# A helical minibinder against UPF0102 protein B5F54_08980

The starting design is an 84-residue minibinder that lays its first two helices against the bacterial UPF0102 protein B5F54_08980. All structures and binding outcomes here are computed predictions, not measurements.

Target sequence: MPLNSGAFGEEWVARYLQKKGWEILERNYHSRYGEIDMIAVDGPYIVFVEVKTRSADSIAGPLEAVTPGKRKRLIRTALDYLQAHELNLQPRFDVAAVVVGQGEPSVEYLEDAFDGGGYELF

Starting design: SRKDKIFDAGAILTFKLARDVYEAGLGENLFKLYGAANKLMKKALKSPEEMEKAAEEILKKLPENLKKDFKKFAEEFLKEIKKI

Here is the predicted structure of the unmutated complex.
């Protein structure tokens, strides 16, 4: 079965977050600056989630950090969302890796994968 | 482009501002800061002079406990704009 990192991975992450009791606000949020795979609420946090899919059979490293270019697109898009919705929540950027193998997929979840206010973009 | 760089600087500094305010125990005021930052960024895209004028007006309207952090944000943002 071919690996489908888009809709498949996002659905699995949505189930994962709902099991944690998080409220999902958006899926596939688009702005002119980029896209965010998932936007959710975890207590005082509004969480912008990047979803990645990888094969369990690959040589697995740790969850790869979001590249500087991807961080810029996420930051721009997250700000777009915050300015449109008047939410009193602290932003957090997370990464979810959906590991697909022979059995049921698993989620490797990294909270606070990068600091949106970090000025070291290069 | 110049506008993209100004927007990037503003976005990064807005997230820094939000984190600083939240860590100071003032998280109940975050939506006010997002609105204030948005207004300032719109003026910064027009000119540094428009931005400075807007910052003064915004500071007058902000709750006292947010003025220090917002002023720092505005000063850092202006500094970054001057590099562009």
């Amino acid at each position: 079965m071919p690996l489908n990192s888009g809709a498949f991975g996002e659905e699995w992450v949505a189930r994962y977050l709902q099991k944690k009791g998080w409220e999902i606000l958006e899926r596939n949020y688009h702005s002119r600056y980029g896209e965010i795979d998932m936007i959710a609420v975890d207590g005082p946090y509004i969480v912008f989630v990047e979803v990645k899919t990888r094969s369990a059979d690959s040589i697995a490293g740790p969850l790869e950090a979001v590249t500087p270019g991807k961080r810029k697109r996420l930051i721009r898009t997250a700000l777009d969302y915050l300015q449109a919705h008047e939410l009193n929540l602290q932003p957090r950027f997370d990464v979810a890796a959906v590991v697909v193998g022979q059995g049921e997929p698993s989620v490797e979840y990294l909270e606070d994968a990068f600091d949106g206010g970090g000025y070291e973009l290069f | 482009s110049r506008k993209d760089k100004i927007f990037d600087a503003g976005a990064i500094l807005t997230f820094k501002l939000a984190r600083d305010v939240y860590e100071a125990g003032l998280g109940e005021n975050l939506f006010k800061l997002y609105g204030a930052a948005n207004k300032l960024m719109k003026k910064a895209l027009k000119s540094p002079e428009e931005m400075e004028k807007a910052a003064e007006e915004i500071l007058k309207k902000l709750p006292e406990n947010l003025k220090k952090d917002f002023k720092k944000f505005a000063e850092e943002f202006l500094k970054e704009i001057k590099k562009i």

On binder helix 1, Phe15 sits among the target's Ile75, Ala78, Leu79, Leu82, Pro91, Phe93 and Gly116. To either side, binder Asp8 and Arg19 form salt bridges with target Arg76 and Asp115, respectively. Helix 2 makes backbone hydrogen bonds to target Asn88 through binder Glu28, Leu30 and Phe31.

Each design is compared with its parent, the best design so far. Substitutions are always in the binder and carry forward only where stated.

## Helix 1 and the start of helix 2

Design 1. Binder Ile12 rests against target Gly117 and Tyr119, and binder Leu30 against target Asn88 and Leu89. In which direction do isoleucine 12 to lysine and leucine 30 to phenylalanine push predicted binding?

Result: Sharply downward. The binder can no longer be placed reliably on the target. Either the new charge or the bulkier ring could be responsible.

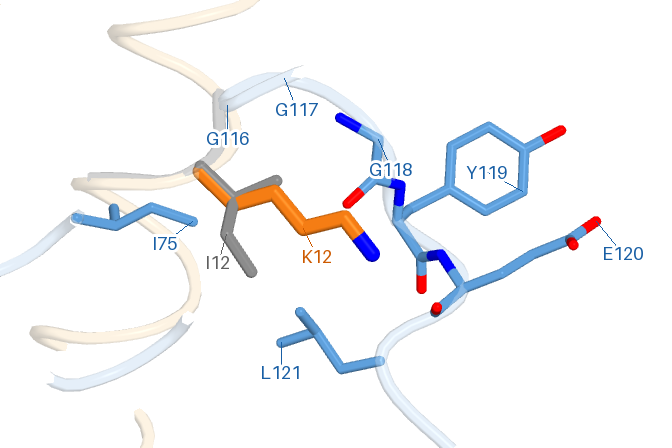
Isoleucine 12 to lysine, laid onto the parent's pose, with the old side chain gray, the new one orange, and target Ile75 and Gly116 to Leu121 blue. In every panel, a dashed line is a polar contact in that particular model; a bond that most other predictions lack is treated as absent in the text.

Design 2. Binder Ala18 grazes target Gln90 and Pro91, while binder Asn29 grazes target Asn88. With alanine 18 to glycine and asparagine 29 to serine, would you expect a stronger or weaker binder?

Result: Weaker, by prediction. Binder Tyr34 loses its hydrogen bond to the target's Leu89 backbone, although binder Asp8 gains a salt bridge to target Lys72. Glycine may loosen helix 1, but its effect is not isolated.

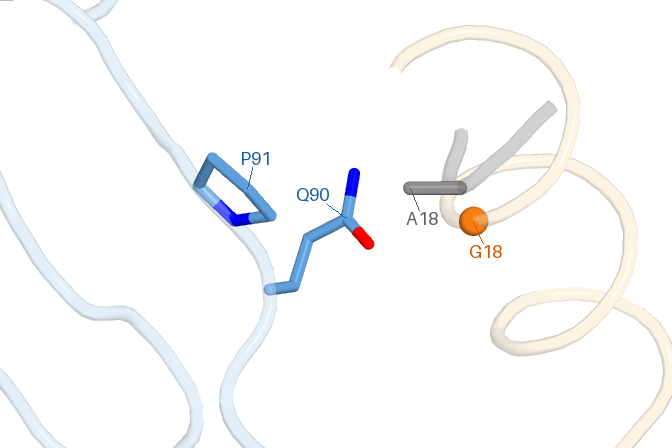
Alanine 18 to glycine, beside target Gln90 and Pro91.

Design 3. Binder Ala18 again lies just within reach of target Gln90 and Pro91. What is the expected outcome of alanine 18 to serine?

Result: Likely much improved, and this becomes the parent. Ser18 hydrogen bonds to target Gln90, and binder Glu80 gains contact with target Phe122. The small hydroxyl probably supplies a polar partner without crowding the site.

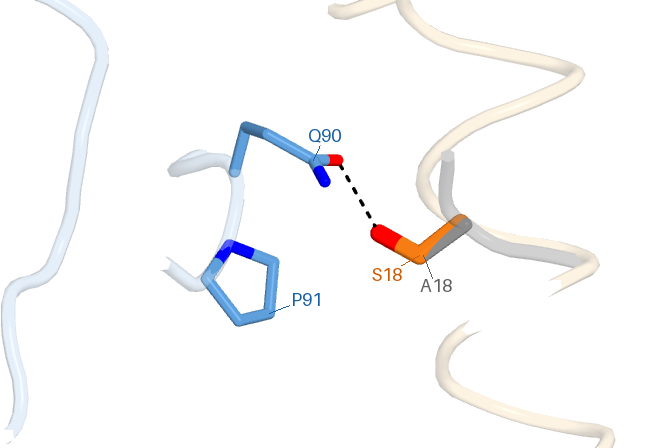
Alanine 18 to serine, beside target Gln90 and Pro91.

## Around the hydrophobic patch

Design 4. Binder Tyr34 lies against target Leu82 and Pro91 and hydrogen bonds to the target's Leu89 backbone. Assume tyrosine 34 to isoleucine is introduced. Is binding predicted to drop?

Result: Yes, it is predicted to drop. Ile34 makes no lasting target contact, and binder Leu30 loses its packing against target Asn88 and Leu89. Isoleucine seems too short to span the gap, and its side chain cannot hydrogen bond.

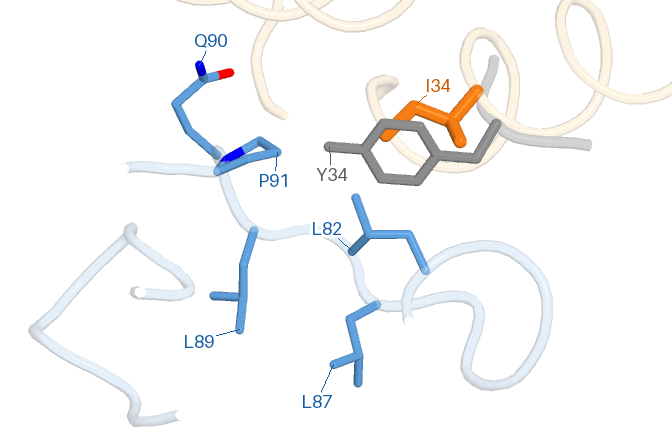
Tyrosine 34 to isoleucine, near target Leu82, Leu89 and Pro91.

Design 5. In this parent, Ile12 touches target Gly117 and Leu121. Which way does isoleucine 12 to glutamate move predicted binding?

Result: Downward. Glu12 gives up that packing and sits near target Glu120, so lost nonpolar contact and charge repulsion probably both contribute.

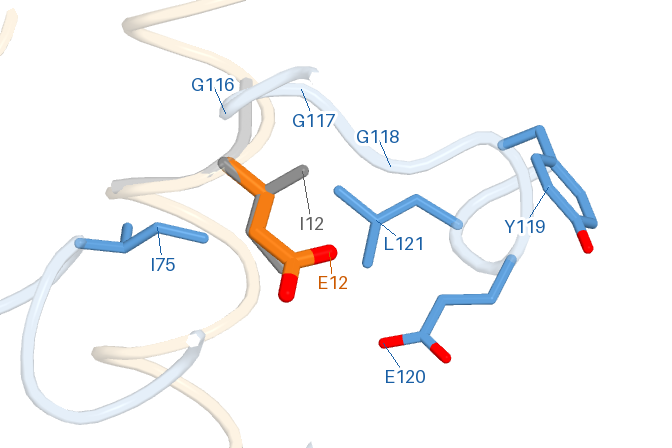
Isoleucine 12 to glutamate, near target Gly117, Glu120 and Leu121.

Design 6. Starting from the same contacts with target Gly117 and Leu121, would isoleucine 12 to serine give a stronger or weaker modelled binder?

Result: Weaker, as modelled. Ser12 still touches target Leu121 and adds a hydrogen bond to the target's Gly116 backbone. That bond apparently cannot replace isoleucine's nonpolar bulk.

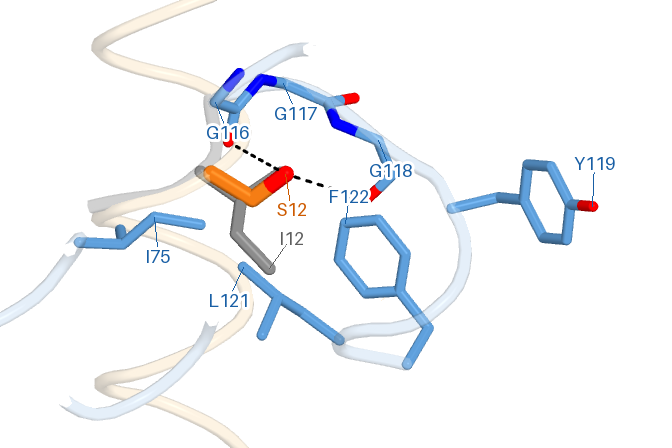
Isoleucine 12 to serine, near target Gly116, Gly117 and Leu121.

Design 7. Binder Thr14 leans on target Leu79. How is threonine 14 to asparagine expected to compare with the parent?

Result: Likely much impaired. No dependable bound arrangement emerges, so there are no new contacts to interpret. Asparagine lacks threonine's methyl group, and its amide may be a poor neighbor for leucine.

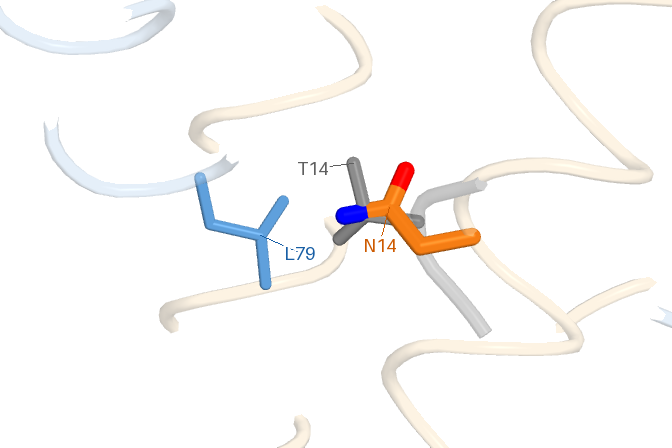
Threonine 14 to asparagine, beside target Leu79.

## The rim along helices 2 and 4

Design 8. Binder Lys83, on helix 4, has no persistent target contact. Assume lysine 83 to tyrosine is introduced. Is binding predicted to drop?

Result: No, it is predicted to stay about level. Tyrosine finds no stable partner either, which probably explains why the exchange matters little.

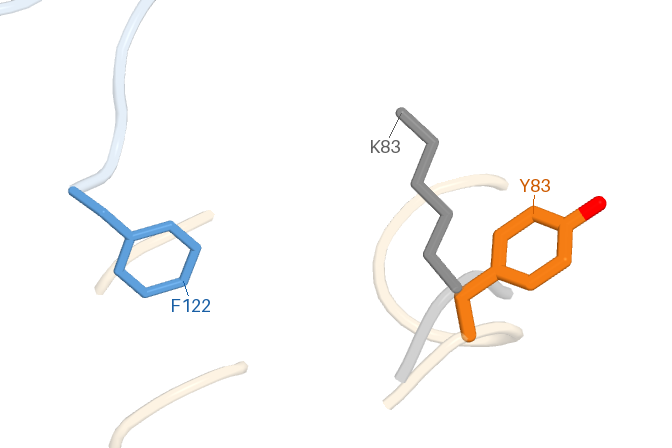
Lysine 83 to tyrosine, with target Phe122.

Design 9. Binder Asn38, on helix 2, touches and hydrogen bonds to target Gln83. In which direction does asparagine 38 to glutamine push predicted binding?

Result: Nowhere much; it stays put. Gln38 keeps the packing but loses the hydrogen bond, suggesting that this bond contributes little.

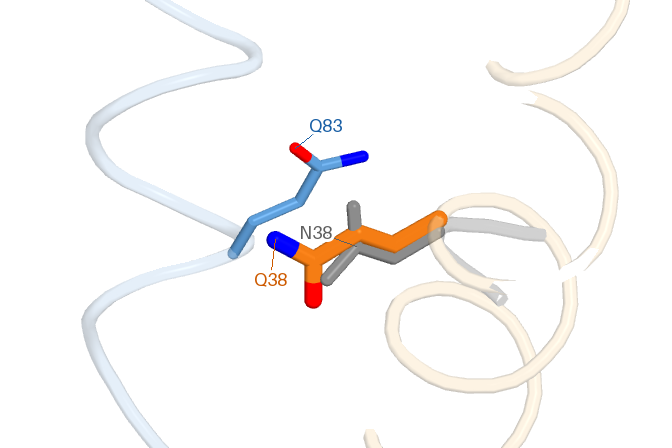
Asparagine 38 to glutamine, beside target Gln83.

Design 10. Binder Thr14 and Met41 meet target Leu79 from helices 1 and 2. With threonine 14 to methionine and methionine 41 to tryptophan, would you expect a stronger or weaker binder?

Result: Much weaker, by prediction. Both new residues still touch target Leu79, while binder Glu80 loses target Phe122. These contacts do not explain so large a loss, though crowding by two bigger side chains is possible.

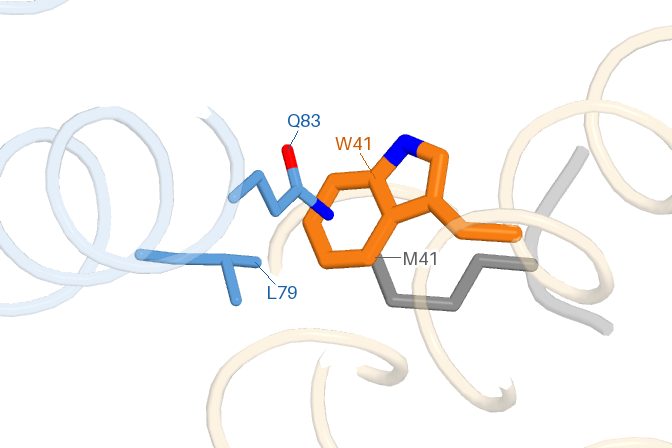
Methionine 41 to tryptophan, near target Leu79 and Gln83.

Design 11. Binder Asn29 skims target Asn88, and binder Glu80, on helix 4, rests on target Phe122. What outcome is expected from asparagine 29 to arginine with glutamate 80 to phenylalanine?

Result: Likely comparable to the parent. Arg29 remains at the margin, while Phe80 contacts target Leu121 as well as Phe122. The extra packing brings no evident net gain in this pairing.

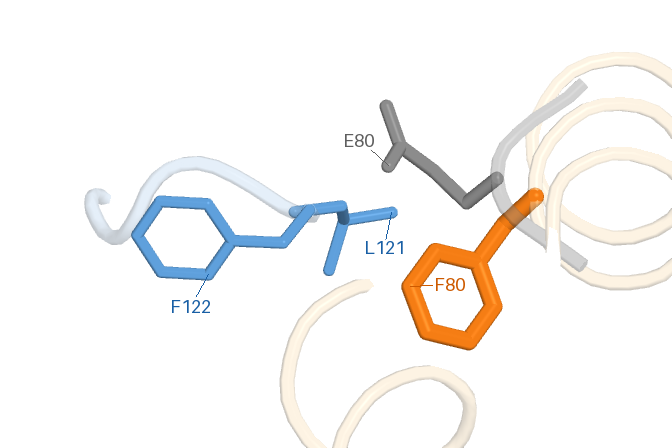
Glutamate 80 to phenylalanine, beside target Leu121 and Phe122.

## Along the face of helix 1

Design 12. Binder Phe15 fills the target's hydrophobic patch, and this parent's Arg19 pairs with target Asp112 and Asp115. Assume phenylalanine 15 to tyrosine and arginine 19 to lysine are introduced. Is binding predicted to drop?

Result: Yes, it is predicted to drop steeply. Tyr15 keeps target Ile75, Pro91 and Phe93 but loses Ala78, Leu79, Leu82 and Gly116. Lys19 bridges only to target Asp115. A hydroxyl may fit badly among nonpolar residues, and lysine lacks arginine's broad, forked tip, but the two effects cannot be separated.

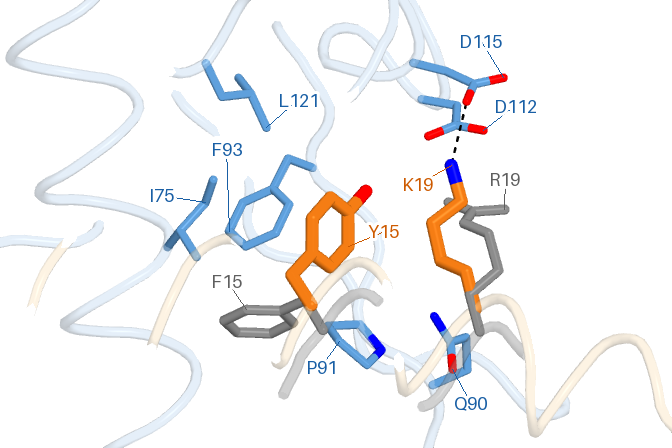
Phenylalanine 15 to tyrosine and arginine 19 to lysine, with target Ile75, Pro91, Phe93, Asp112 and Asp115.

Design 13. Binder Ile12 contacts target Gly117 and Leu121, and binder Lys16 brushes that same glycine. Which way do isoleucine 12 to leucine and lysine 16 to leucine move predicted binding?

Result: Far downward. Leu12 shifts toward target Gly118 and Phe122 while keeping Leu121, and Leu16 has no regular partner. Binder Phe15 loses target Gly116, and binder Ala11 and Thr14 lose target Leu79. Side-chain shape may matter at position 12, although removing the lysine could also be responsible.

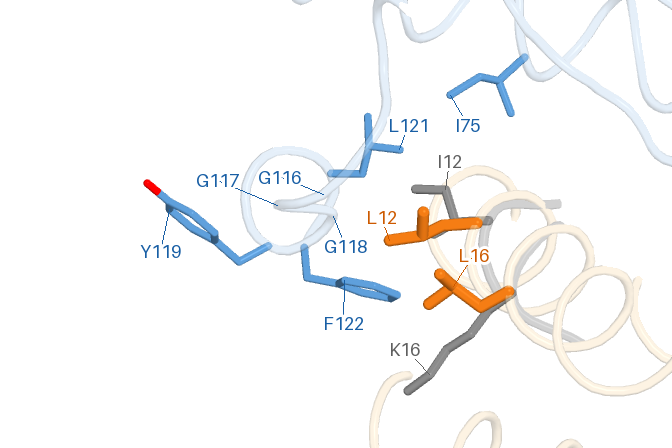
Isoleucine 12 to leucine and lysine 16 to leucine, near target Gly117, Gly118, Leu121 and Phe122.

Design 14. Binder Ala11 touches target Leu79, and binder Glu80 touches target Phe122. How is alanine 11 to leucine with glutamate 80 to isoleucine expected to fare against the parent?

Result: Likely much impaired. Leu11 reaches target Ile75, Arg76 and Leu79, but binder Thr14 loses that leucine, and Ile80 only grazes target Leu121. Leu11 may wedge the helices apart, or the lost helix 4 contact may be costly.

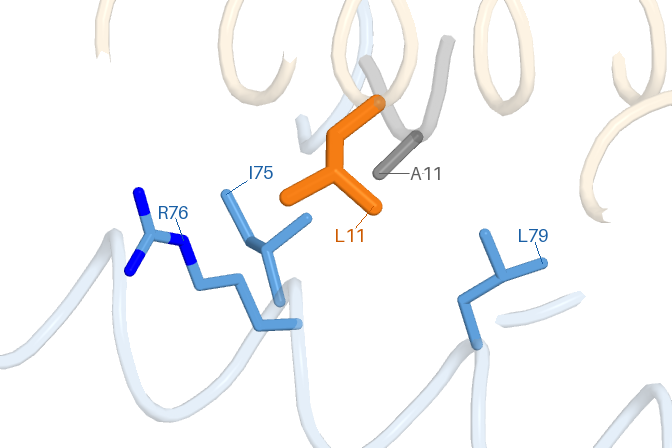
Alanine 11 to leucine, near target Ile75, Arg76 and Leu79.

Design 15. In this parent, Ala9 sits against target Phe122. Assume alanine 9 to glycine is introduced. Is binding predicted to drop?

Result: Yes, a drop is predicted. Gly9 only brushes target Leu121 and Phe122, and binder Ala11 and Thr14 lose target Leu79. Removing the methyl group probably costs both packing and helix stability.

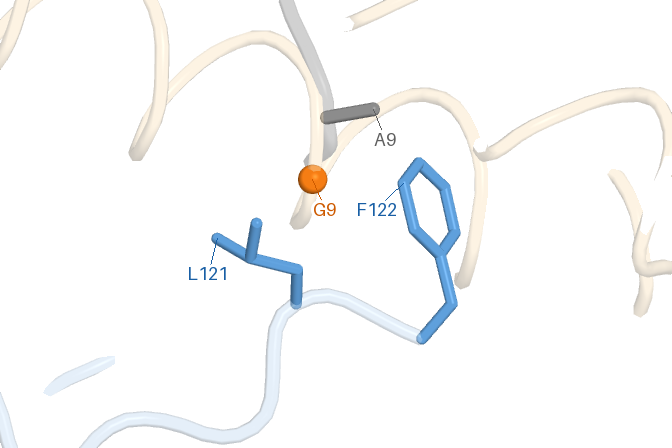
Alanine 9 to glycine, beside target Leu121 and Phe122.

Design 16. Binder Tyr22 lies against target Pro44, Tyr45 and Gln90. Would tyrosine 22 to phenylalanine give a stronger or weaker modelled binder?

Result: Stronger, as modelled, so Phe22 joins Ser18 in the parent. The ring keeps the same neighbors, so contacts alone do not explain the gain. Perhaps the hydroxyl was partly shielded from water without a good partner.

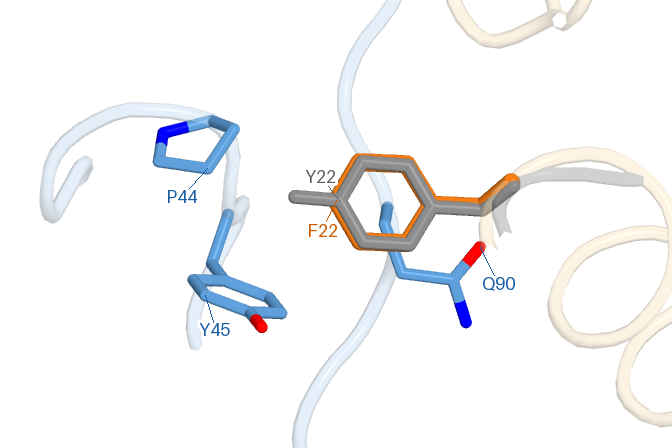
Tyrosine 22 to phenylalanine, beside target Pro44, Tyr45 and Gln90.

## The target helix and its adjoining loop

Design 17. In the new parent, Asn38 still touches and hydrogen bonds to target Gln83. What is the expected outcome of asparagine 38 to glutamine here?

Result: Likely comparable to the parent, which keeps Asn38. Glutamine again holds the contact without the bond, supporting the inference that the bond is dispensable.

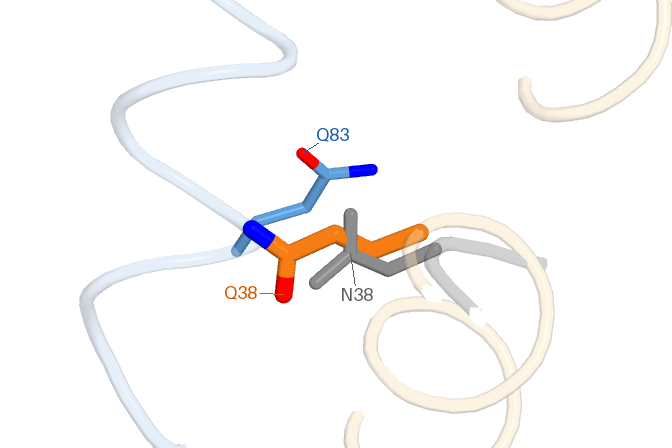
Asparagine 38 to glutamine, with target Gln83.

Design 18. Binder Ala11 now only skims target Ile75 and Leu79. Binder Tyr34 still meets target Leu82 and Pro91 and bonds to the target's Leu89 backbone. Assume alanine 11 to valine and tyrosine 34 to arginine are introduced. Is binding predicted to drop?

Result: No, it is predicted to rise, and both are kept. Val11 settles against target Ile75 and Leu79, while Arg34 lies along target Leu82 and hydrogen bonds to the target's Leu87 backbone. Binder Asp8 gains a salt bridge to target Lys72 and binder Phe31 meets target His85, though binder Thr14 loses target Leu79. Valine may fill a small gap, and arginine may offer the reach and hydrogen bonding that isoleucine lacks, but neither can be credited alone.

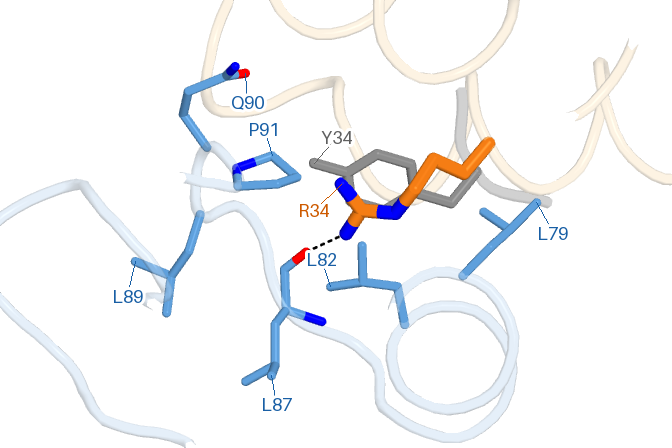
Tyrosine 34 to arginine, near target Leu82, Leu87, Leu89 and Pro91.

## The whole interface

Design 18 is the best overall and is predicted to bind far better than the start. It carries alanine 11 to valine, alanine 18 to serine, tyrosine 22 to phenylalanine and tyrosine 34 to arginine.

Final design: SRKDKIFDAGVILTFKLSRDVFEAGLGENLFKLRGAANKLMKKALKSPEEMEKAAEEILKKLPENLKKDFKKFAEEFLKEIKKI

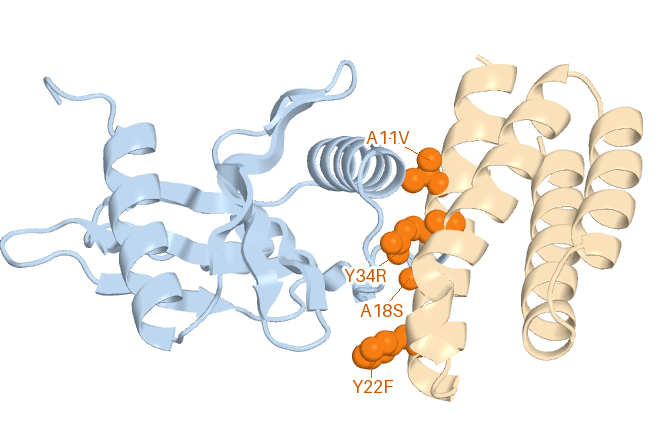
The final complex, with the target pale blue, the binder pale orange and side chains that differ from the start as orange spheres.

The predictions favor a binder with a closely fitted nonpolar face on helix 1: Phe15 in the hydrophobic patch, Ile12 against target Gly117, and Phe22 beside target Pro44 and Tyr45. Around it, they favor a small hydrogen-bonding Ser18 for target Gln90. The best design also has Asp8 paired with target Lys72 and Arg76, Arg19 paired with target Asp112 and Asp115, and backbone bonds from helix 2 to target Asn88. Binder position 34 appears to need a long side chain that can pack and reach the target's backbone, with arginine favored in combination with a compact Val11.

The predictions disfavor glutamate or serine at binder position 12, asparagine at 14, isoleucine at 34 and glycine at 9. Glycine at 18, leucine at 11, added bulk at 14 and 41, and replacement of Phe15 or Arg19 also look risky, though each appears only in a paired design. The substitutions tried at binder positions 38 and 83 make little predicted difference.